# Shaping a minibinder for a Xanthomonadaceae protein

The surface this binder covers is mostly helical, with small nonpolar side chains set among charged and polar ones. It belongs to a Xanthomonadaceae protein listed as "NODE_43, whole genome shotgun sequence", and the sequence used may be just one domain.

Target: MSKHNEALDPEFIQKQKQRLEELQAELQSSLDFRLEDEMEMQDTRTNQSHTSGSDAQNSAQQDNNRAVRAHDRMRLQAVRRALEKIEEGTYGQSEQSGDPIPRARLEAAPSALYTVAEEEVREREQDV

Starting minibinder, 82 residues: MDKEELLEAFRRVKRVVKIYYPAYMKWVNEFEAKAESDDEELRREGAALLKEILRDMKFNFGLPDFDYDKELEEVEELERRQ

This is the structural model for those sequences.
């Protein structure tokens, strides 16, 4: 066993698991809170005949909340997958190639599922 | 590596994280703490982690009004000035 295996030792994986669990809870809470705000705005609409000018601002805020929710849902999905990989024993291996994801990348982005090189290829294939 | 310029780079990234990725603030603050260290190797780790944050934001969420490539280049320039 080489010294380089210490980059993904059990202590590091346990630290990452705790970070992922905290992030999962925070993202879920953020998604629930934003949904409640939209429902409250819908409810007040029936009582606001005098404030029709604020309907445009409410619509823009709803669009922004939808965009933020989409980001949070994508992140939550990646977080859940990373937690599954911890249980499977494959955390830190690329979903695409099985290649090791560097420790610094995992430390900065615990839910990372691909290497930087793989992400660069994915980005190019998304557009010209 | 110039500590104050590295910390300013963290501040610019944190403004974006706070608005769009608030769930990430706790660990971004941890990485910034490495950048605040008097230990040069810890500051280099902080810079490396900041670059990985920027790459993650670029690849996964791609905010159109934030220039990730410019910020990455600025951190790399700080690393080279030593």
């Amino acid at each position: 066993m080489s010294k380089h295996n210490e980059a993904l030792d059990p202590e590091f994986i346990q630290k990452q698991k705790q970070r992922l669990e905290e992030l999962q809870a925070e993202l879920q809470s953020s998604l629930d809170f934003r949904l409640e705000d939209e429902m409250e705005m819908q409810d007040t609409r029936t009582n606001q005949s005098h404030t029709s000018g604020s309907d445009a601002q409410n619509s823009a805020q709803q669009d922004n909340n939808r965009a933020v929710r989409a980001h949070d849902r994508m992140r939550l999905q990646a977080v859940r997958r990373a937690l599954e990989k911890i249980e499977e024993g494959t955390y830190g291996q690329s979903e695409q190639s099985g290649d090791p994801i560097p420790r610094a990348r995992l430390e900065a982005a615990p839910s990372a599922l691909y290497t930087v090189a793989e992400e660069e290829v994915r980005e190019r294939e998304q557009d010209v | 590596m110039d500590k104050e310029e590295l910390l300013e780079a963290f501040r610019r990234v944190k403004r974006v994280v706070k608005i769009y990725y608030p769930a990430y603030m706790k660990w971004v603050n941890e990485f910034e703490a490495k950048a605040e260290s008097d230990d040069e190797e810890l500051r280099r780790e902080g810079a490396a982690l900041l670059k990985e944050i920027l790459r993650d934001m670029k690849f996964n969420f791609g905010l159109p009004d934030f220039d990730y490539d410019k910020e990455l280049e600025e951190v790399e320039e700080l690393e080279r000035r030593q």

The structures here are computed rather than measured, so every effect on binding is a prediction. Each round alters the current lead, the best design so far, and is judged against it.

## 1. F59A

Binder F59, in helix 3, rests against target V116, E119, E120 and E123. What does F59A do?

It is predicted to impair binding, so the starting design stays. No reliable pose emerges, probably because alanine cannot cover the valine and the glutamates' carbon stems.

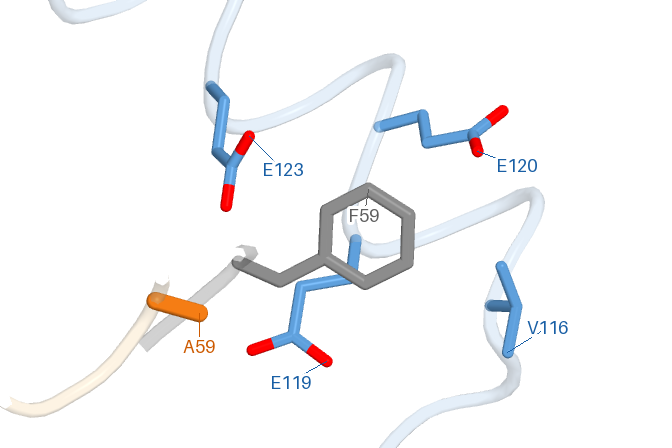
F59A beside target V116, E119, E120 and E123, with the old side chain gray, the new one orange and target residues blue. Dashes in these pictures mark polar contacts in a single prediction; some don't hold up in repeat predictions, and the text doesn't count them.

## 2. F31I

In binder helix 2, F31 lies against target E107 and A108. How does F31I fare?

This variant is less likely to bind, by the model, and is dropped. Its placement is uncertain; branched isoleucine may fit poorly where a flat ring lay.

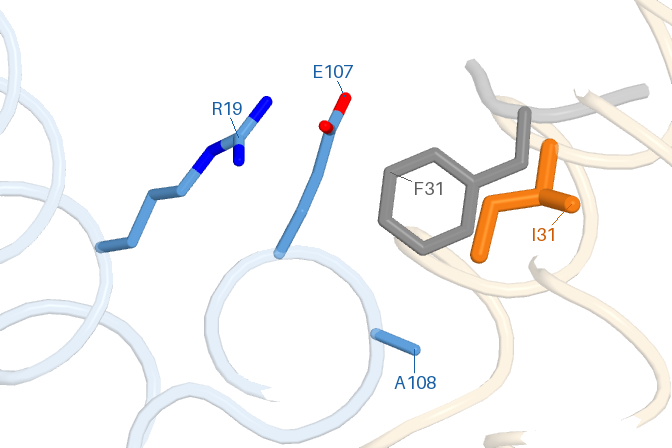
F31I with target R19, E107 and A108.

## 3. F31W/K34Y

Binder F31 contacts target E107 and A108, while K34, also in helix 2, has no consistent partner. What follows from F31W/K34Y?

The pair is predicted to bind worse and is set aside. The model cannot place it confidently. Tryptophan may be too bulky, though the tyrosine could also be responsible.

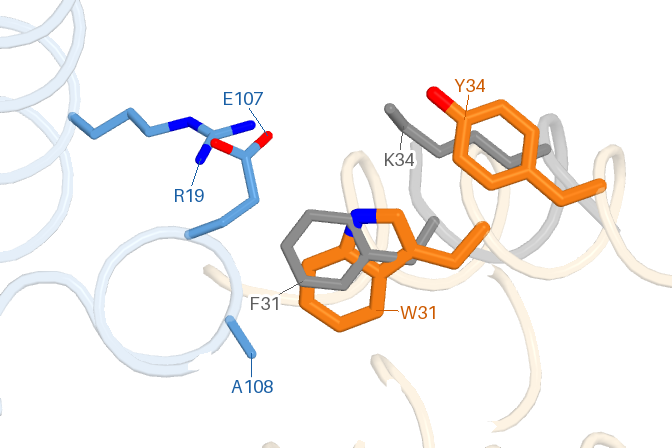
F31W/K34Y with target R19, E107 and A108.

## 4. K26R/L49A

Binder K26 in helix 2 forms a salt bridge with target E22, and binder L49 in helix 3 covers target A104 and E107. What about K26R/L49A?

Predicted binding worsens, and neither change is kept. There is no dependable pose. Since arginine preserves the charge, lost leucine packing is the likelier cause, but this round cannot separate them.

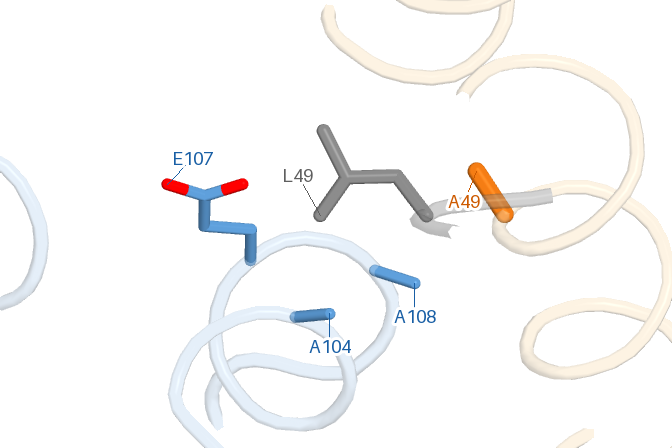
L49A with target A104, E107 and A108.

## 5. I53S

Binder I53, in helix 3, only grazes target A108. What does I53S do?

It is predicted to improve binding and gives a new current lead. Serine grazes the same alanine, so the contacts do not explain the gain.

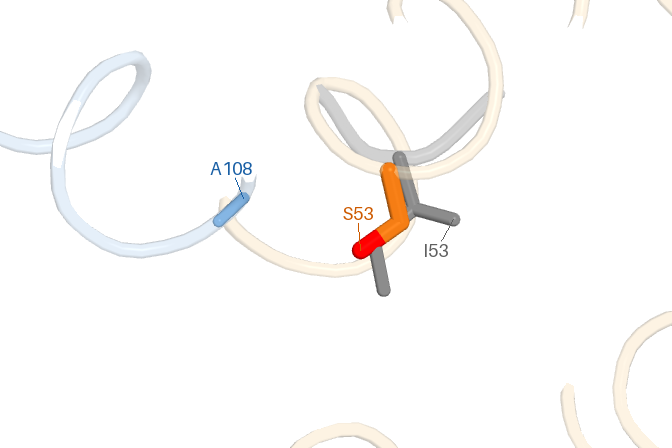
I53S with target A108.

## 6. K58E/F59V

In helix 3, binder K58 makes a salt bridge with target E123, and binder F59 covers target V116, E119 and E120. How does K58E/F59V compare?

By the model, it is far less likely to bind, and it is discarded. No clear pose forms. The reversed charge may repel the target's glutamates, and valine may cover too little; either could contribute.

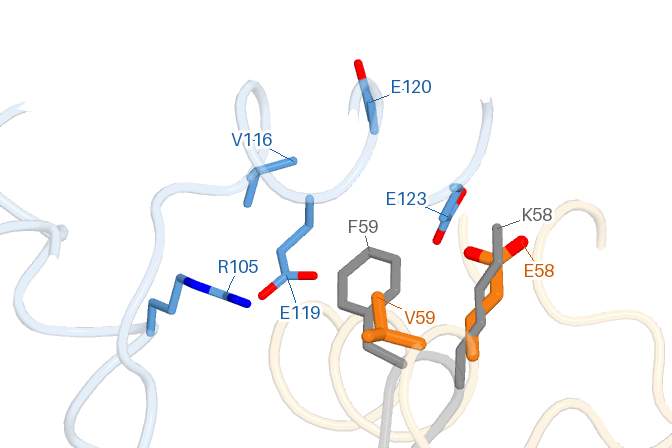
K58E/F59V with target V116, E119, E120 and E123.

## 7. D56I/N60Y

Binder D56 forms a salt bridge with target R75 and touches target A109, while its helix 3 neighbor N60 brushes target H71 and R75. What comes of D56I/N60Y?

The design is predicted to bind far worse, so the current lead stands. Its position on the target is unresolved. Removing the arginine's charge partner, crowding by tyrosine, or both could explain this.

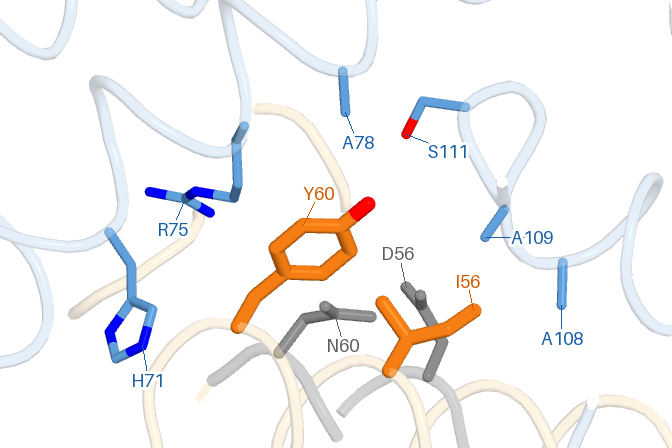
D56I/N60Y with target H71, R75 and A109.

## 8. R55Y/G62P

Binder R55 in helix 3 leans on target V116, and binder G62, in the following loop, skims target H71. What is the effect of R55Y/G62P?

Together they are predicted to improve binding, and both carry forward. Binder Y55 still meets the valine, while P62 has no stable contact. Binder Y21 gains packing against target R75; binder F61 loses that packing and its backbone hydrogen bond to target H71. Tyrosine may suit the nonpolar valine and proline may stiffen the loop, but neither is tested alone.

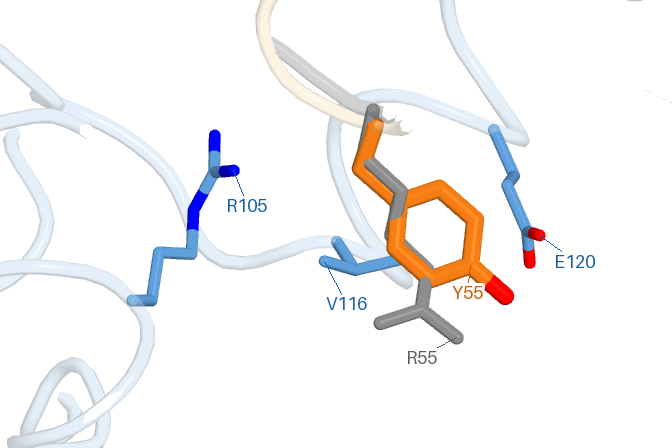
R55Y with target R105, V116 and E120.

## 9. P22Y

Binder P22, in helix 2, makes no lasting contact with the target. How does P22Y fare?

It is far less likely to bind, by the model, and proline stays. No trustworthy pose results, and contacts offer no explanation. Proline may help set the shape of the helix's start.

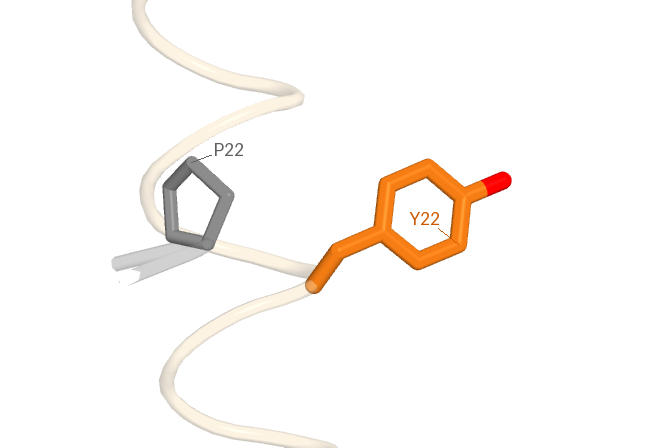
P22Y laid onto the earlier design's pose, with no target residue near enough to draw.

## 10. Y55K/F61M

Binder Y55 sits against target V116, and binder F61, in the loop, against target H71. What does Y55K/F61M do?

Predicted binding is about the same, so the current lead remains. Binder K55 keeps the valine contact, and M61 just reaches target R75. Binder D56 switches its salt bridge from target R75 to R105. Binder N60 gains a backbone hydrogen bond to target R75, and binder P62 settles against target H71. Binder L49 and F59 lose target A104 and V116, respectively. These gains and losses may cancel.

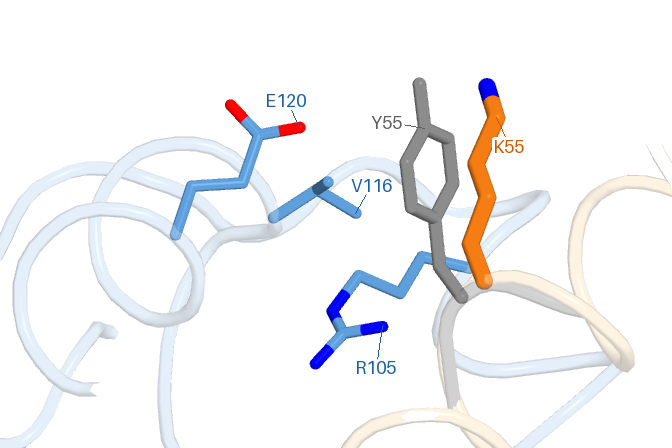
Y55K with target R105, V116 and E120.

## 11. F61M

In the current lead, binder F61 still rests on target H71. What happens with F61M alone?

This design is predicted to bind better and becomes the current lead. Methionine only brushes the histidine, so added contact is not the explanation; its flexibility may suit the loop. Comparison with round 10 suggests that Y55K offsets this benefit.

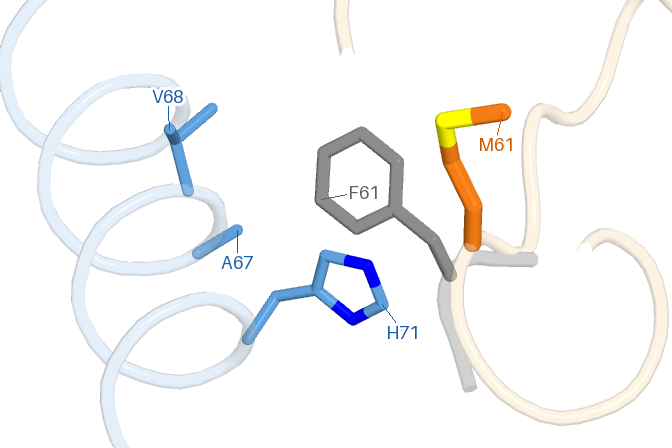
F61M with target A67, V68 and H71.

## 12. E30Q/L49R

Binder E30 in helix 2 forms a salt bridge with target R19, and binder L49 covers target A104 and E107. How does E30Q/L49R compare?

The pair is predicted to impair binding severely and is dropped. Binder Q30 has no steady partner. Binder R49 keeps the packing and adds a salt bridge to target E107, while binder D65 gains a hydrogen bond to target N64. Losing the original bridge, or placing charge beside a nonpolar alanine, may outweigh those additions.

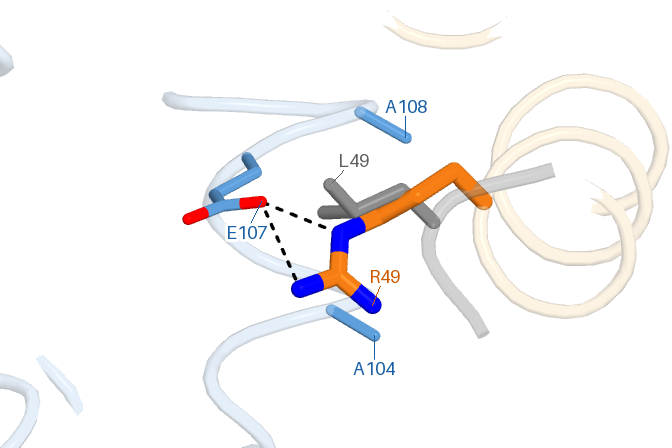
L49R with target A104, E107 and A108.

## 13. F59L

Binder F59 spans target V116, E119, E120 and E123. What does F59L bring?

The variant is predicted to bind far worse, so phenylalanine stays. Leucine holds only target E119 and E123. As with alanine and valine, a smaller side chain seems unable to replace the broad ring.

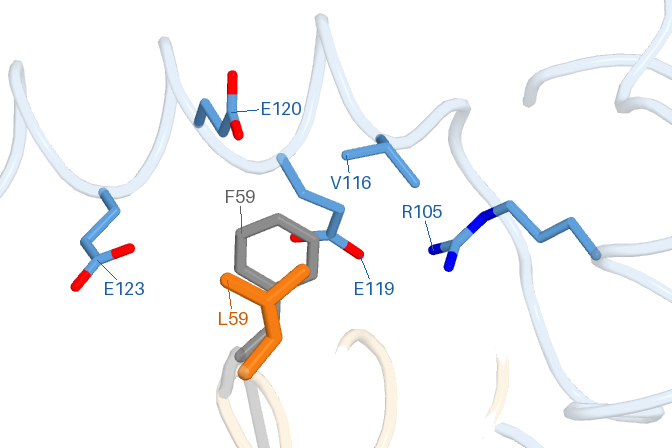
F59L with target V116, E119, E120 and E123.

## 14. A23L/E52Y

Binder A23 in helix 2 touches target E26. Binder E52 in helix 3 lies against target A104 and R105, forming a salt bridge with the latter. What follows from A23L/E52Y?

The result is more likely to bind, by the model, and becomes the current lead. Binder L23 contacts both E26 and L23 of the target. Binder Y52 gives up the bridge but covers target A104, R105 and V116, and binder K26 loses its bridge to target E22. Wider nonpolar packing may more than compensate, though each change's share is unknown.

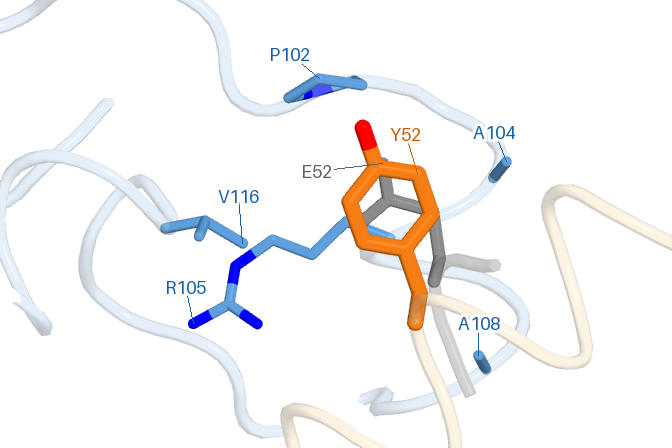
E52Y with target A104, R105 and V116.

## 15. M61H

Binder M61 now lies along target R75. How does M61H fare?

It is predicted to impair binding, and methionine is retained. Histidine meets the same arginine, so contacts leave the difference unexplained. A flexible chain may fit here better than either ring tried.

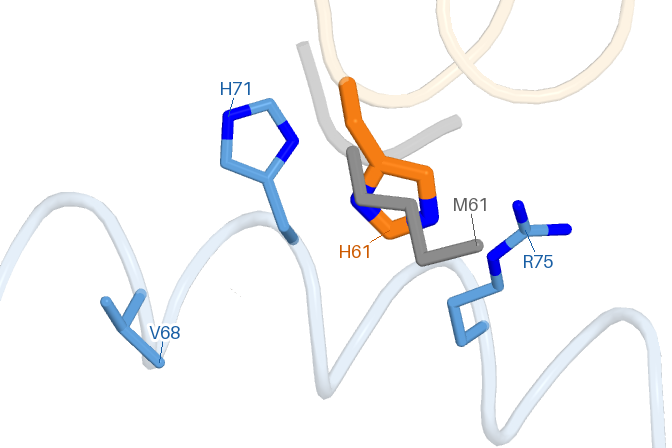
M61H with target V68, H71 and R75.

## 16. P62Y

Binder P62 now rests against target H71. What does P62Y do?

The variant is predicted to bind worse and is not kept. Yet tyrosine covers target N64, A67, V68 and H71 and hydrogen-bonds to that asparagine, while binder Y24 and N60 gain packing against target R75. Proline's restraint on the loop may matter more than these extra contacts.

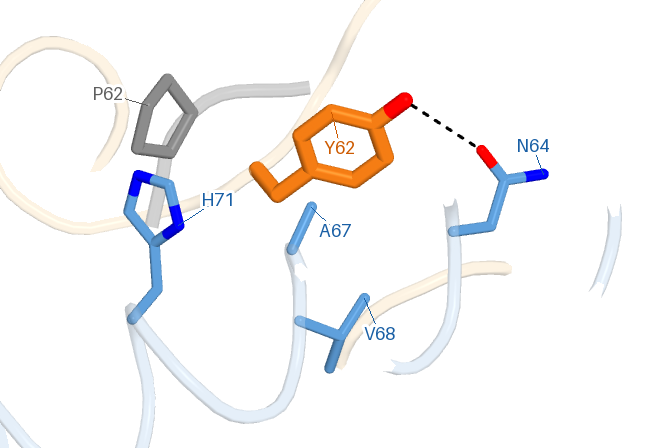
P62Y with target N64, A67, V68 and H71.

## What this target wants

The best design overall comes from round 14 and carries A23L/E52Y/I53S/R55Y/F61M/G62P. It is predicted to bind far better than the start, with a confidently modelled interface.

Final sequence: MDKEELLEAFRRVKRVVKIYYPLYMKWVNEFEAKAESDDEELRREGAALLKYSLYDMKFNMPLPDFDYDKELEEVEELERRQ

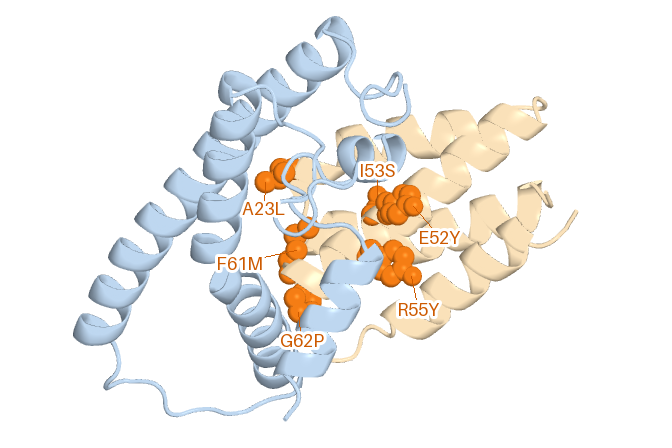
The final complex, with the target pale blue, the binder pale orange and side chains that differ from the start as orange spheres.

The predictions favor broad aromatic side chains on binder helix 3: F59 across target V116 and the nearby glutamates, with Y52 and Y55 sharing that valine. They also favor binder F31 over target E107 and A108, and probably L49 against target A104. Keeping binder D56 and E30 acidic looks prudent, though each is changed only in a pair.

In the final model, binder L23, Y24 and W27 gather on target L23, and binder Y24 hydrogen-bonds to target R75. Binder Y20, Y21 and L63 cover the patch around target N64 and V68. None of these is tested individually.

Elsewhere on the binder, the predictions prefer small serine at 53, flexible methionine at 61 and proline at 22 and 62. They argue against shrinking binder F59, replacing those prolines with tyrosine and, less certainly, adding negative charge near target E123. Extra contacts or a new salt bridge do not by themselves ensure better predicted binding.